# Designing a nanobody against Methyltransferase type 11

Target, Methyltransferase type 11 (possibly a single domain of it): MVEIFKTDISTEKEAKKVKRKLENLFPDYKINFDLEDCDNILRLENNYIDISLVISVLTEHKIEWLGD

Starting nanobody, with residues numbered sequentially along the chain: QVQLVESGGGLVQTGGSLRLSCAASGRTFSISGMGWFRQAPGKEREFVSSILVSSGRTFYANSVKGRFTISRDNAKNTVYLQMNSLKAEDTAVYYCAAWELDYGYGRLVIKDNYWGQGTQVTVSS

Predicted starting complex, target first:
């Protein structure tokens, strides 16, 4: 299962911080940023992904779940 | 459009308990979730706990699981964080947060988020 988010996380420094926070909470998720994409893409991969909990963790950022 | 006011912080000994409150006021009908974050000196703000308004589902950071309990009073638009078995590493400023989600056309976006001013929790030995 792969879930894609548009984000306002536009720097490598901030992306590394967010990745670290997500890894601590979701140790089984595969977590990657694509900052070369103009939408600053966050990609999550796992057997199950809890969208509502991901959003609650990332509330200090502007994110949009691309649910298809 | 939403104001969040935290209370209940203070000084407590290791092993003690505190209960934090966060009262939401204003246009609260559209809040989708509320939660607690904390920031210790020299560290980044970290997620502590959250509760989803419509389902009542809760989530906890691993470092507080089993010790902290989040709950919500629907009638008062107030969330609580019951903190038991407090440790020195729980010392931080605790922030309440609330967020609104926009659902449309298979998309989910954070429409708005809100933060309180924070309440200090100090755990001493």
């Amino acid at each position: 299962m792969v879930e894609i988010f548009k984000t306002d996380i536009s720097t490598e420094k901030e992306a590394k911080k967010v990745k670290r926070k997500l890894e601590n909470l979701f140790p089984d998720y595969k977590i990657n940023f694509d900052l070369e994409d103009c939408d600053n893409i966050l990609r999550l991969e796992n057997n199950y992904i809890d969208i509502s909990l991901v959003i609650s963790v990332l509330t200090e950022h502007k994110i949009e779940w691309l649910g298809d | 459009q939403v104001q969040l006011v935290e209370s209940g912080g203070g000084l407590v000994q290791t092993g003690g308990s505190l209960r934090l409150s966060c009262a939401a006021s204003g246009r609260t009908f559209s809040i989708s979730g509320m939660g607690w974050f904390r920031q210790a000196p020299g560290k980044e703000r970290e997620f502590v706990s959250s509760i989803l308004v419509s389902s009542g589902r809760t989530f906890y950071a691993n470092s507080v699981k089993g010790r902290f309990t989040i709950s919500r009073d629907n009638a008062k638009n107030t969330v609580y964080l019951q903190m038991n078995s407090l440790k020195a590493e729980d010392t931080a400023v605790y922030y309440c947060a609330a967020w609104e989600l926009d659902y449309g056309y298979g998309r989910l976006v954070i429409k708005d988020n809100y933060w309180g001013q924070g309440t200090q929790v100090t755990v001493s030995s």

All structures here are models, and every effect on binding is an estimate drawn from them that no experiment has checked.

## 1. S50G

The first candidate changes the nanobody's S50, a CDR2 residue that hydrogen-bonds to S56 on a target helix. The predicted effect is negative, and the starting design remains the current lead. The model cannot place this candidate reliably, so its contacts are unknown. Glycine lacks a hydroxyl and loosens the backbone, and either could explain the result.

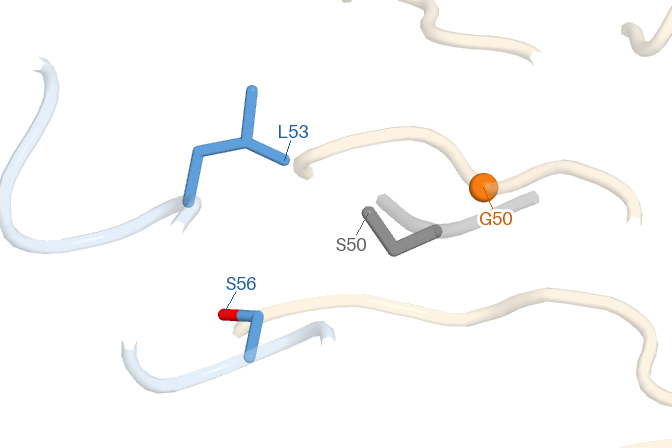
S50G near target L53 and S56, with the old side chain in gray, the new one in orange and target residues in blue. Dashes in these pictures mark polar contacts in a single prediction; the text follows the consensus of the predictions, so the two can differ.

## 2. F59D

F59, also in CDR2, rests against target F26 and L53. Aspartate here has a negative predicted effect and is dropped. No trustworthy pose emerges, but a plausible reason is the cost of pressing a charged group against two hydrophobic side chains.

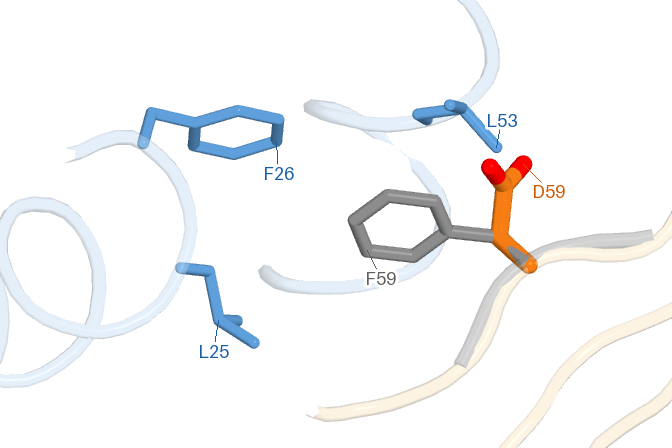
F59D, overlaid on the earlier design's pose, with target L25, F26 and L53.

## 3. R107L + V109L

In CDR3, R107 forms a salt bridge with target E64 while lying near the like-charged K6, and V109 also touches E64. The predicted effect is negative, so neither change stays. The binding pose is uncertain. Two leucines may be poor neighbors for a carboxylate, though the fault cannot be assigned to either.

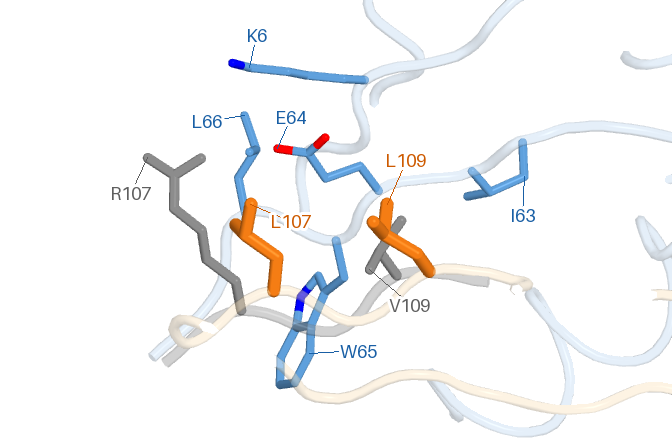
R107L + V109L with target K6 and I63 through L66.

## 4. A97S

A97, at the base of CDR3, has no consistent contact with the target. This candidate comes out neutral in the prediction, and alanine stays. The serine only grazes target T59, probably too lightly to matter.

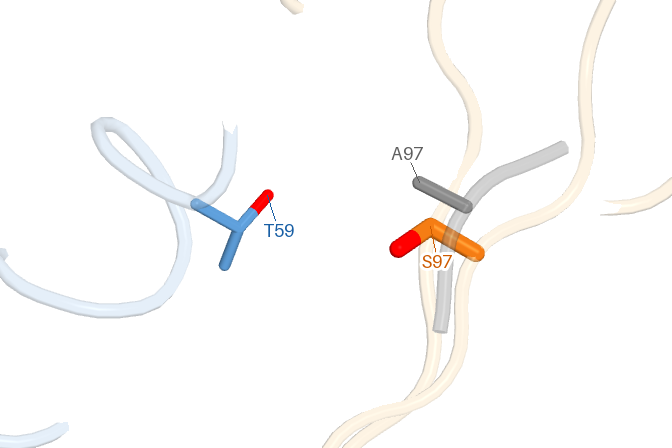
A97S beside target T59.

## 5. R57N + W99I

R57 in CDR2 makes a salt bridge with target D50, and W99 in CDR3 lies across target S56 and T59. Changing both gives a negative predicted effect, and the current lead stands. The model finds no dependable pose. Losing a charge pair or a broad aromatic surface could each be responsible.

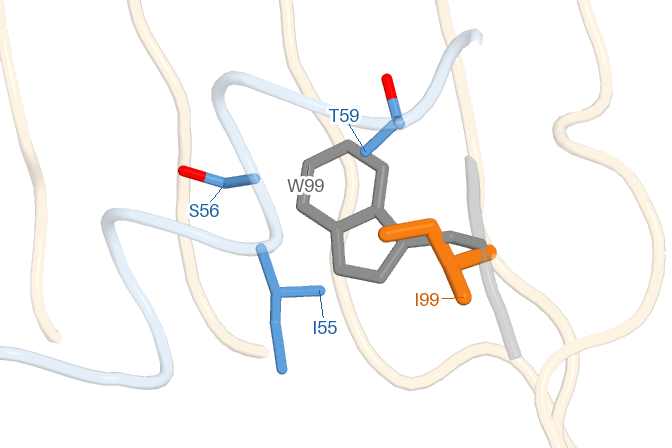
W99I, overlaid on the earlier design's pose, with target I55, S56 and T59.

## 6. S50H + I110M

S50 supplies the hydrogen bond to target S56. I110 in CDR3 contacts target I55 and I63 and pairs its backbone with that of I63. The predicted effect is negative and the pair is discarded. With the pose in doubt, we can only infer that histidine may crowd the serine's site, or that flexible methionine may fit less snugly.

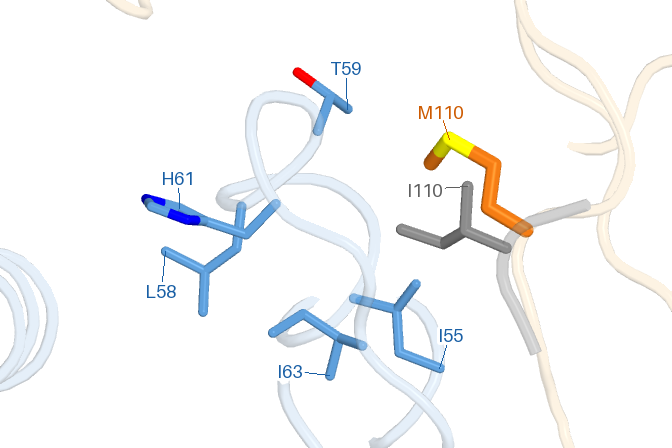
I110M with target I55, L58, T59, H61 and I63.

## 7. G106N + N113T

Both residues belong to CDR3. G106 makes a backbone-to-backbone hydrogen bond with target G67, and N113 bonds to the backbone of target T59. Here the predicted effect is positive, and the candidate becomes the current lead.

Both hydrogen bonds survive. N106 also reaches target D68, while T113 settles against T59. Adding surface contact while preserving existing bonds is the likely benefit, although the two contributions cannot be separated.

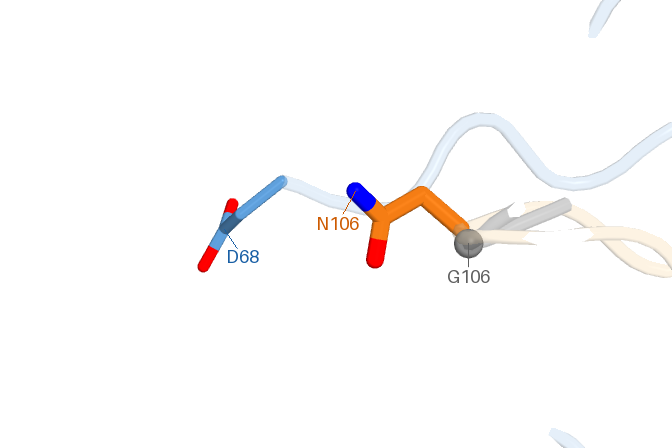
G106N beside target D68.

## 8. F59L + V109T

In the current lead, F59 touches target D50 and L53, and V109 touches target E64. The pair has a positive predicted effect and is carried forward.

L59 nestles among target L25, F26 and L53. T109 keeps the E64 contact and adds a hydrogen bond to the backbone of target I63, as suits a residue shaped like valine but bearing a hydroxyl. Nearby contacts shift too: the nanobody's L52 gains target L53, while its F47 loses target L53 and S56. Either the hydrophobic fit or the extra bond could account for the gain.

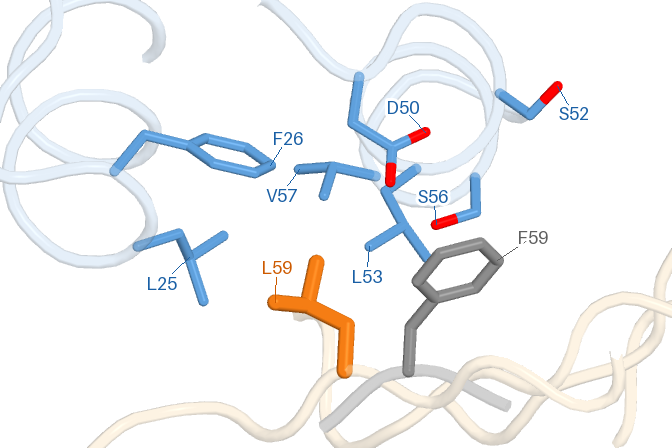
F59L with target residues including L25, F26, D50 and L53.

## 9. L108R + I110V

L108 in CDR3 lies against target I55 and W65 and pairs its backbone with W65. I110 contacts target I55, T59 and I63. For this candidate the predicted effect is negative, and it is set aside.

R108 keeps the leucine's contacts, reaches target I51 and hydrogen-bonds to target S52. V110, one carbon shorter than isoleucine, only brushes I55 and I63. Underfilling that site may be the problem, as may a charge among hydrophobic residues. More contacts at one position do not guarantee a better design.

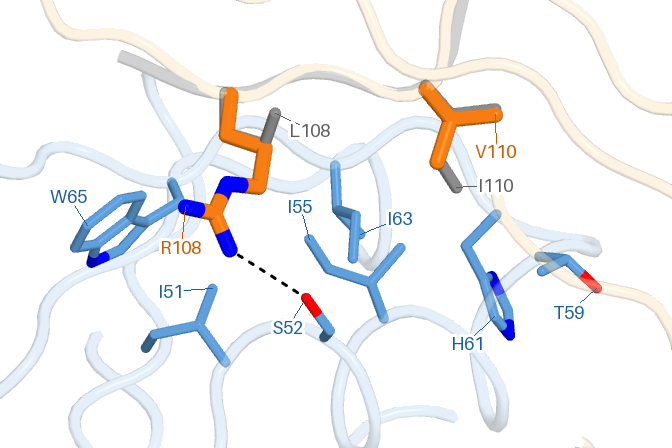
L108R + I110V with target residues including I51, S52, I55, I63 and W65.

## 10. L59A

L59 sits among target L25, F26 and L53. Trimming it to alanine is predicted to be neutral, and the current lead keeps leucine.

Of those three contacts, A59 retains only L53. Several contacts elsewhere also fade, while the nanobody's F47 gains target K21. The position apparently tolerates a small nonpolar residue, which suggests that aspartate's difficulty there was its charge more than its size.

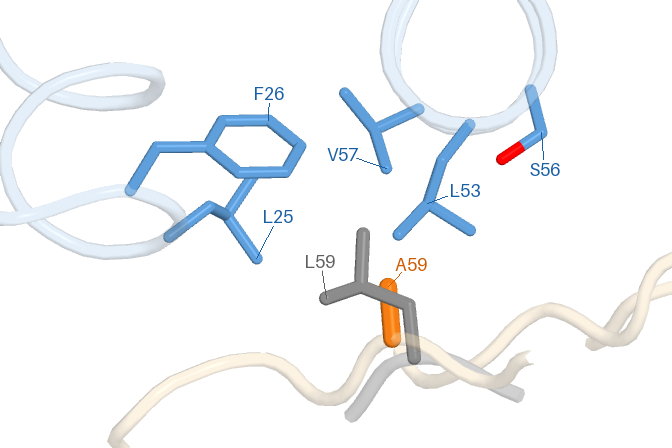
L59A with target L25, F26, L53, S56 and V57.

## 11. R107N + L108S

R107 forms its salt bridge with target E64, touches L66 and lies near K6. L108 contacts target I55 and W65. The predicted effect of replacing both is negative, so both are retained.

N107 still touches E64 and L66, but offers E64 a neutral hydrogen bond in place of the charge pair. S108 keeps only the backbone bond to W65. Weaker electrostatic attraction or the loss of nonpolar cover on the tryptophan could explain the decline.

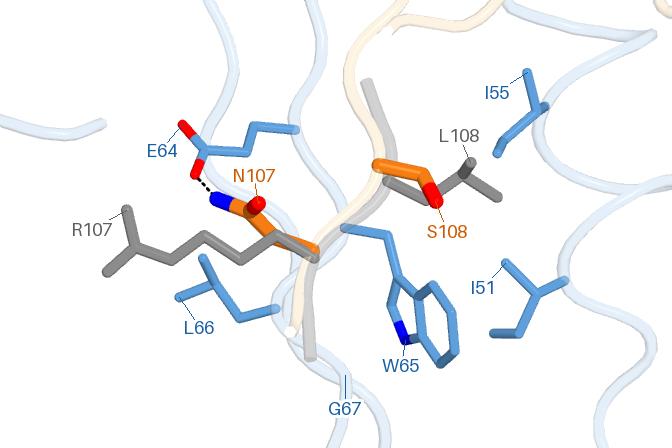
R107N + L108S with target I51, I55 and E64 through G67.

## 12. Y105R

Y105 in CDR3 makes no lasting contact with the target. The predicted effect is neutral, and the change is not adopted. Arginine finds no partner either, which probably explains why so different a side chain matters so little.

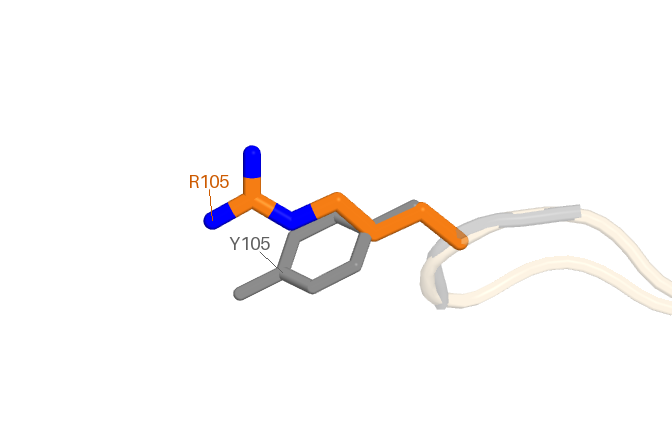
Y105R, with no target residue close enough to be drawn.

## 13. L52W + R107N + L108Y

L52 in CDR2 rests on target S52 and L53. R107 pairs with target E64 and touches L66, and L108 covers target I55 and W65. Together, these changes have a strongly negative predicted effect and are discarded.

W52 trades L53 for I55 and hydrogen-bonds to target S56. N107 bonds to E64 without a salt bridge, and Y108 holds W65 but loses I55. The nanobody's L59 also slips off target L25 and F26. Two bulky rings may be shifting the whole fit, though the missing charge could contribute.

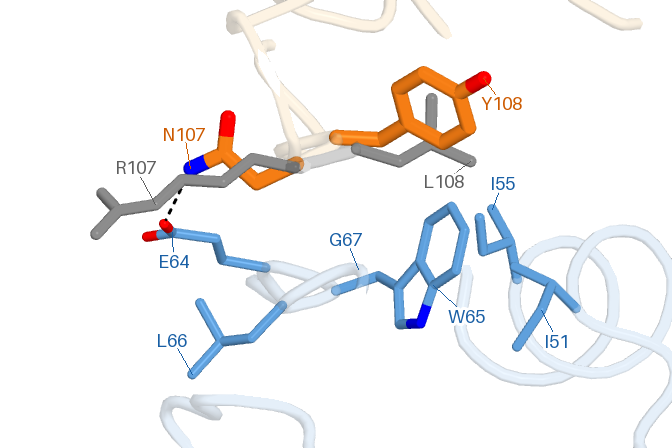
L108Y + R107N with target I51, I55 and E64 through G67.

## 14. L108V

This candidate changes only L108, the neighbor of target I55 and W65. Its predicted effect is neutral, and leucine stays.

V108 loses I55 but keeps both the side-chain contact and the backbone bond with W65. Touching I55 from this position therefore seems dispensable, and its loss alone is unlikely to explain the serine and tyrosine results. A modest aliphatic group against W65 appears sufficient.

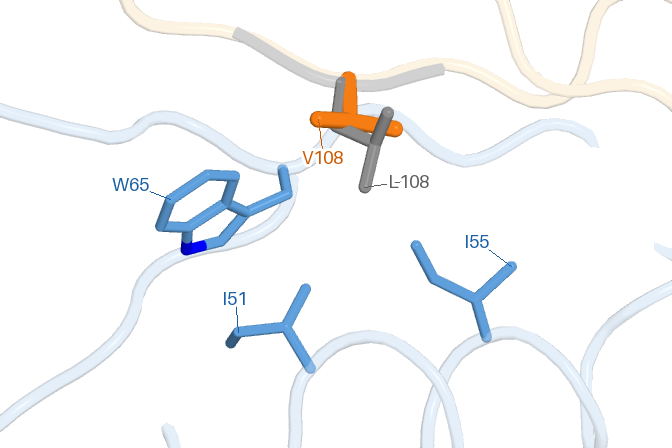
L108V with target I51, I55 and W65.

## 15. I110L

I110 sits against target I55, T59 and I63. Swapping it for its isomer has a positive predicted effect, making this candidate the current lead.

L110 keeps all three contacts and shows the backbone bond to I63, which comes and goes with isoleucine. Around it, the nanobody's L101 gains target I55, T109 hydrogen-bonds to target E64, and T113 touches target T59. Leucine branches farther from the backbone, which may let CDR3 seat better between the target's helix and strand. Because the change is made alone, it can take the credit.

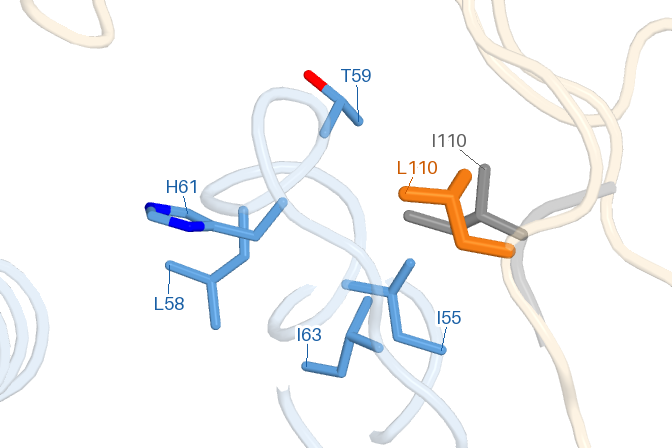
I110L with target I55, L58, T59, H61 and I63.

## 16. L52I

The next candidate makes another isomer swap, at L52, which touches target S52 and L53. The prediction shows a neutral effect, and the current lead is unchanged. I52 makes the same two contacts, so this site seems indifferent to where the side chain branches.

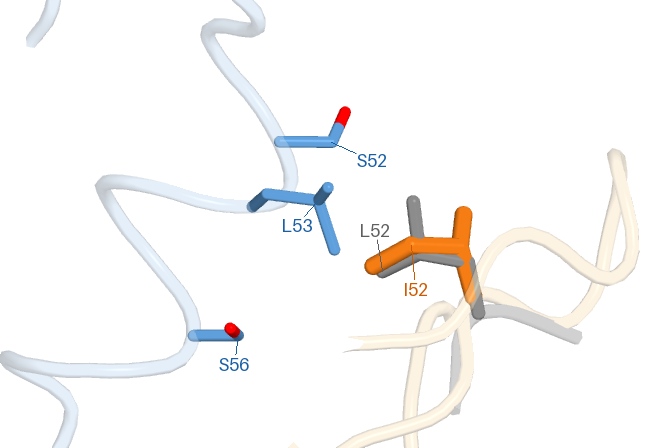
L52I with target S52, L53 and S56.

## 17. R57S + T58I + W99F

R57 forms the salt bridge with target D50, its CDR2 neighbor T58 grazes target L53, and W99 spans target S56 and T59. The predicted effect is strongly negative, and none of the three is kept.

S57 touches L53 but loses the salt bridge, while I58 and F99 reproduce the old contacts. The nanobody's L59 also loses target L25. The missing charge pair is the most visible suspect. However, both candidates that remove R57 also shrink W99, so their roles remain entangled.

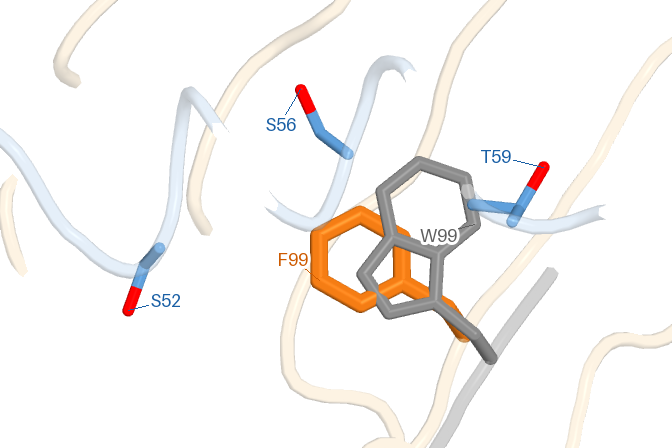
W99F with target S52, S56 and T59.

## 18. S55D + D102E + Y103R

S55 lies in CDR2, D102 and Y103 lie in CDR3, and none is in regular contact with the target. The predicted effect is positive, and all three changes enter the current lead. The new residues make no consistent target contact either, so the contacts do not explain this result.

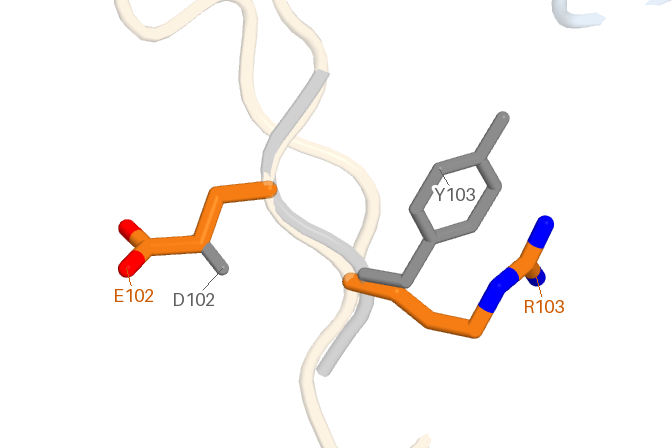
Y103R + D102E, with no target residue near enough to be drawn.

## 19. R107F + L108W

In the current lead, R107 rests against target E64 and L66, and L108 against target I55 and W65. The two aromatic replacements give a negative predicted effect and are dropped.

F107 touches only E64. W108 keeps W65 and exchanges I55 for target I51 and S52. Meanwhile, the nanobody's T109 loses its hold on E64, and N106 loses its packing against target G67. The added bulk may disturb how this stretch of CDR3 lies along the target strand.

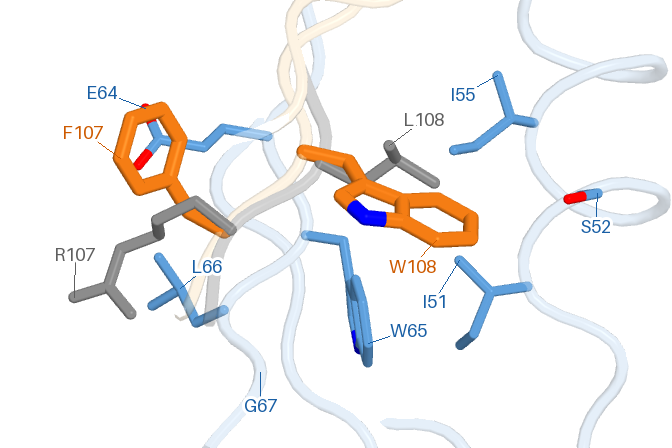
L108W + R107F with target I51, S52, I55 and E64 through G67.

## What this target wants from a binder

The best design overall is candidate 18, which carries S55D + F59L + D102E + Y103R + G106N + V109T + I110L + N113T. Its predicted improvement over the start is large, and its interface is modeled with confidence.

Final nanobody: QVQLVESGGGLVQTGGSLRLSCAASGRTFSISGMGWFRQAPGKEREFVSSILVSDGRTLYANSVKGRFTISRDNAKNTVYLQMNSLKAEDTAVYYCAAWELERGYNRLTLKDTYWGQGTQVTVSS

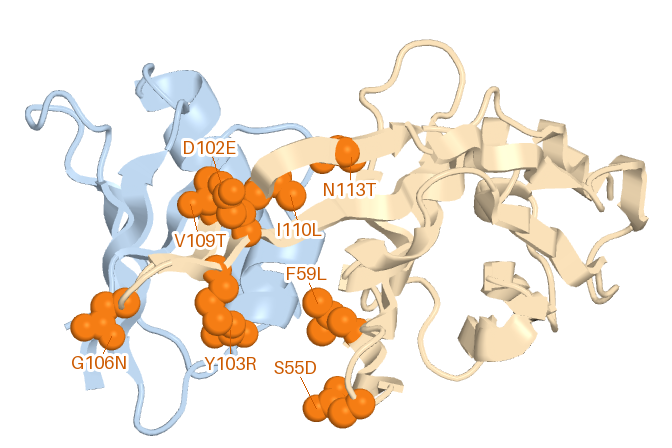
The final complex, with the target in pale blue, the nanobody in pale orange and side chains that differ from the start as orange spheres.

The predictions favor a CDR3 that runs along the target's I63 to L66 strand and the following loop, with backbone bonds from nanobody positions 106, 108 and 110 to target G67, W65 and I63. Leucine is preferred at 110, and leucine or valine suits 108. Small polar residues at 106, 109 and 113 add contacts with target D68, E64 and T59, although each arrives with another change. Every candidate replacing R107 fares worse, but it is never changed alone, and its salt bridge is absent from the final model.

Along the target's I51 to V57 helix, the models favor nanobody S50 for its bond to target S56, leucine or isoleucine at 52, and a nonpolar residue at 59 facing target L53. The nanobody's R57, paired with target D50, and W99, lying over target S56 and T59, are best kept together. Its framework adds F47 against target L25 and V57, plus salt bridges from E44 and R45 to target K17 and E60, though no candidate tests these.

The predictions argue against glycine at nanobody position 50 and a negative charge at 59. Less certainly, because these changes come in combinations, they also disfavor shortening the side chain at 110, placing a polar or large aromatic residue at 108, and removing either arginine at 57 or 107.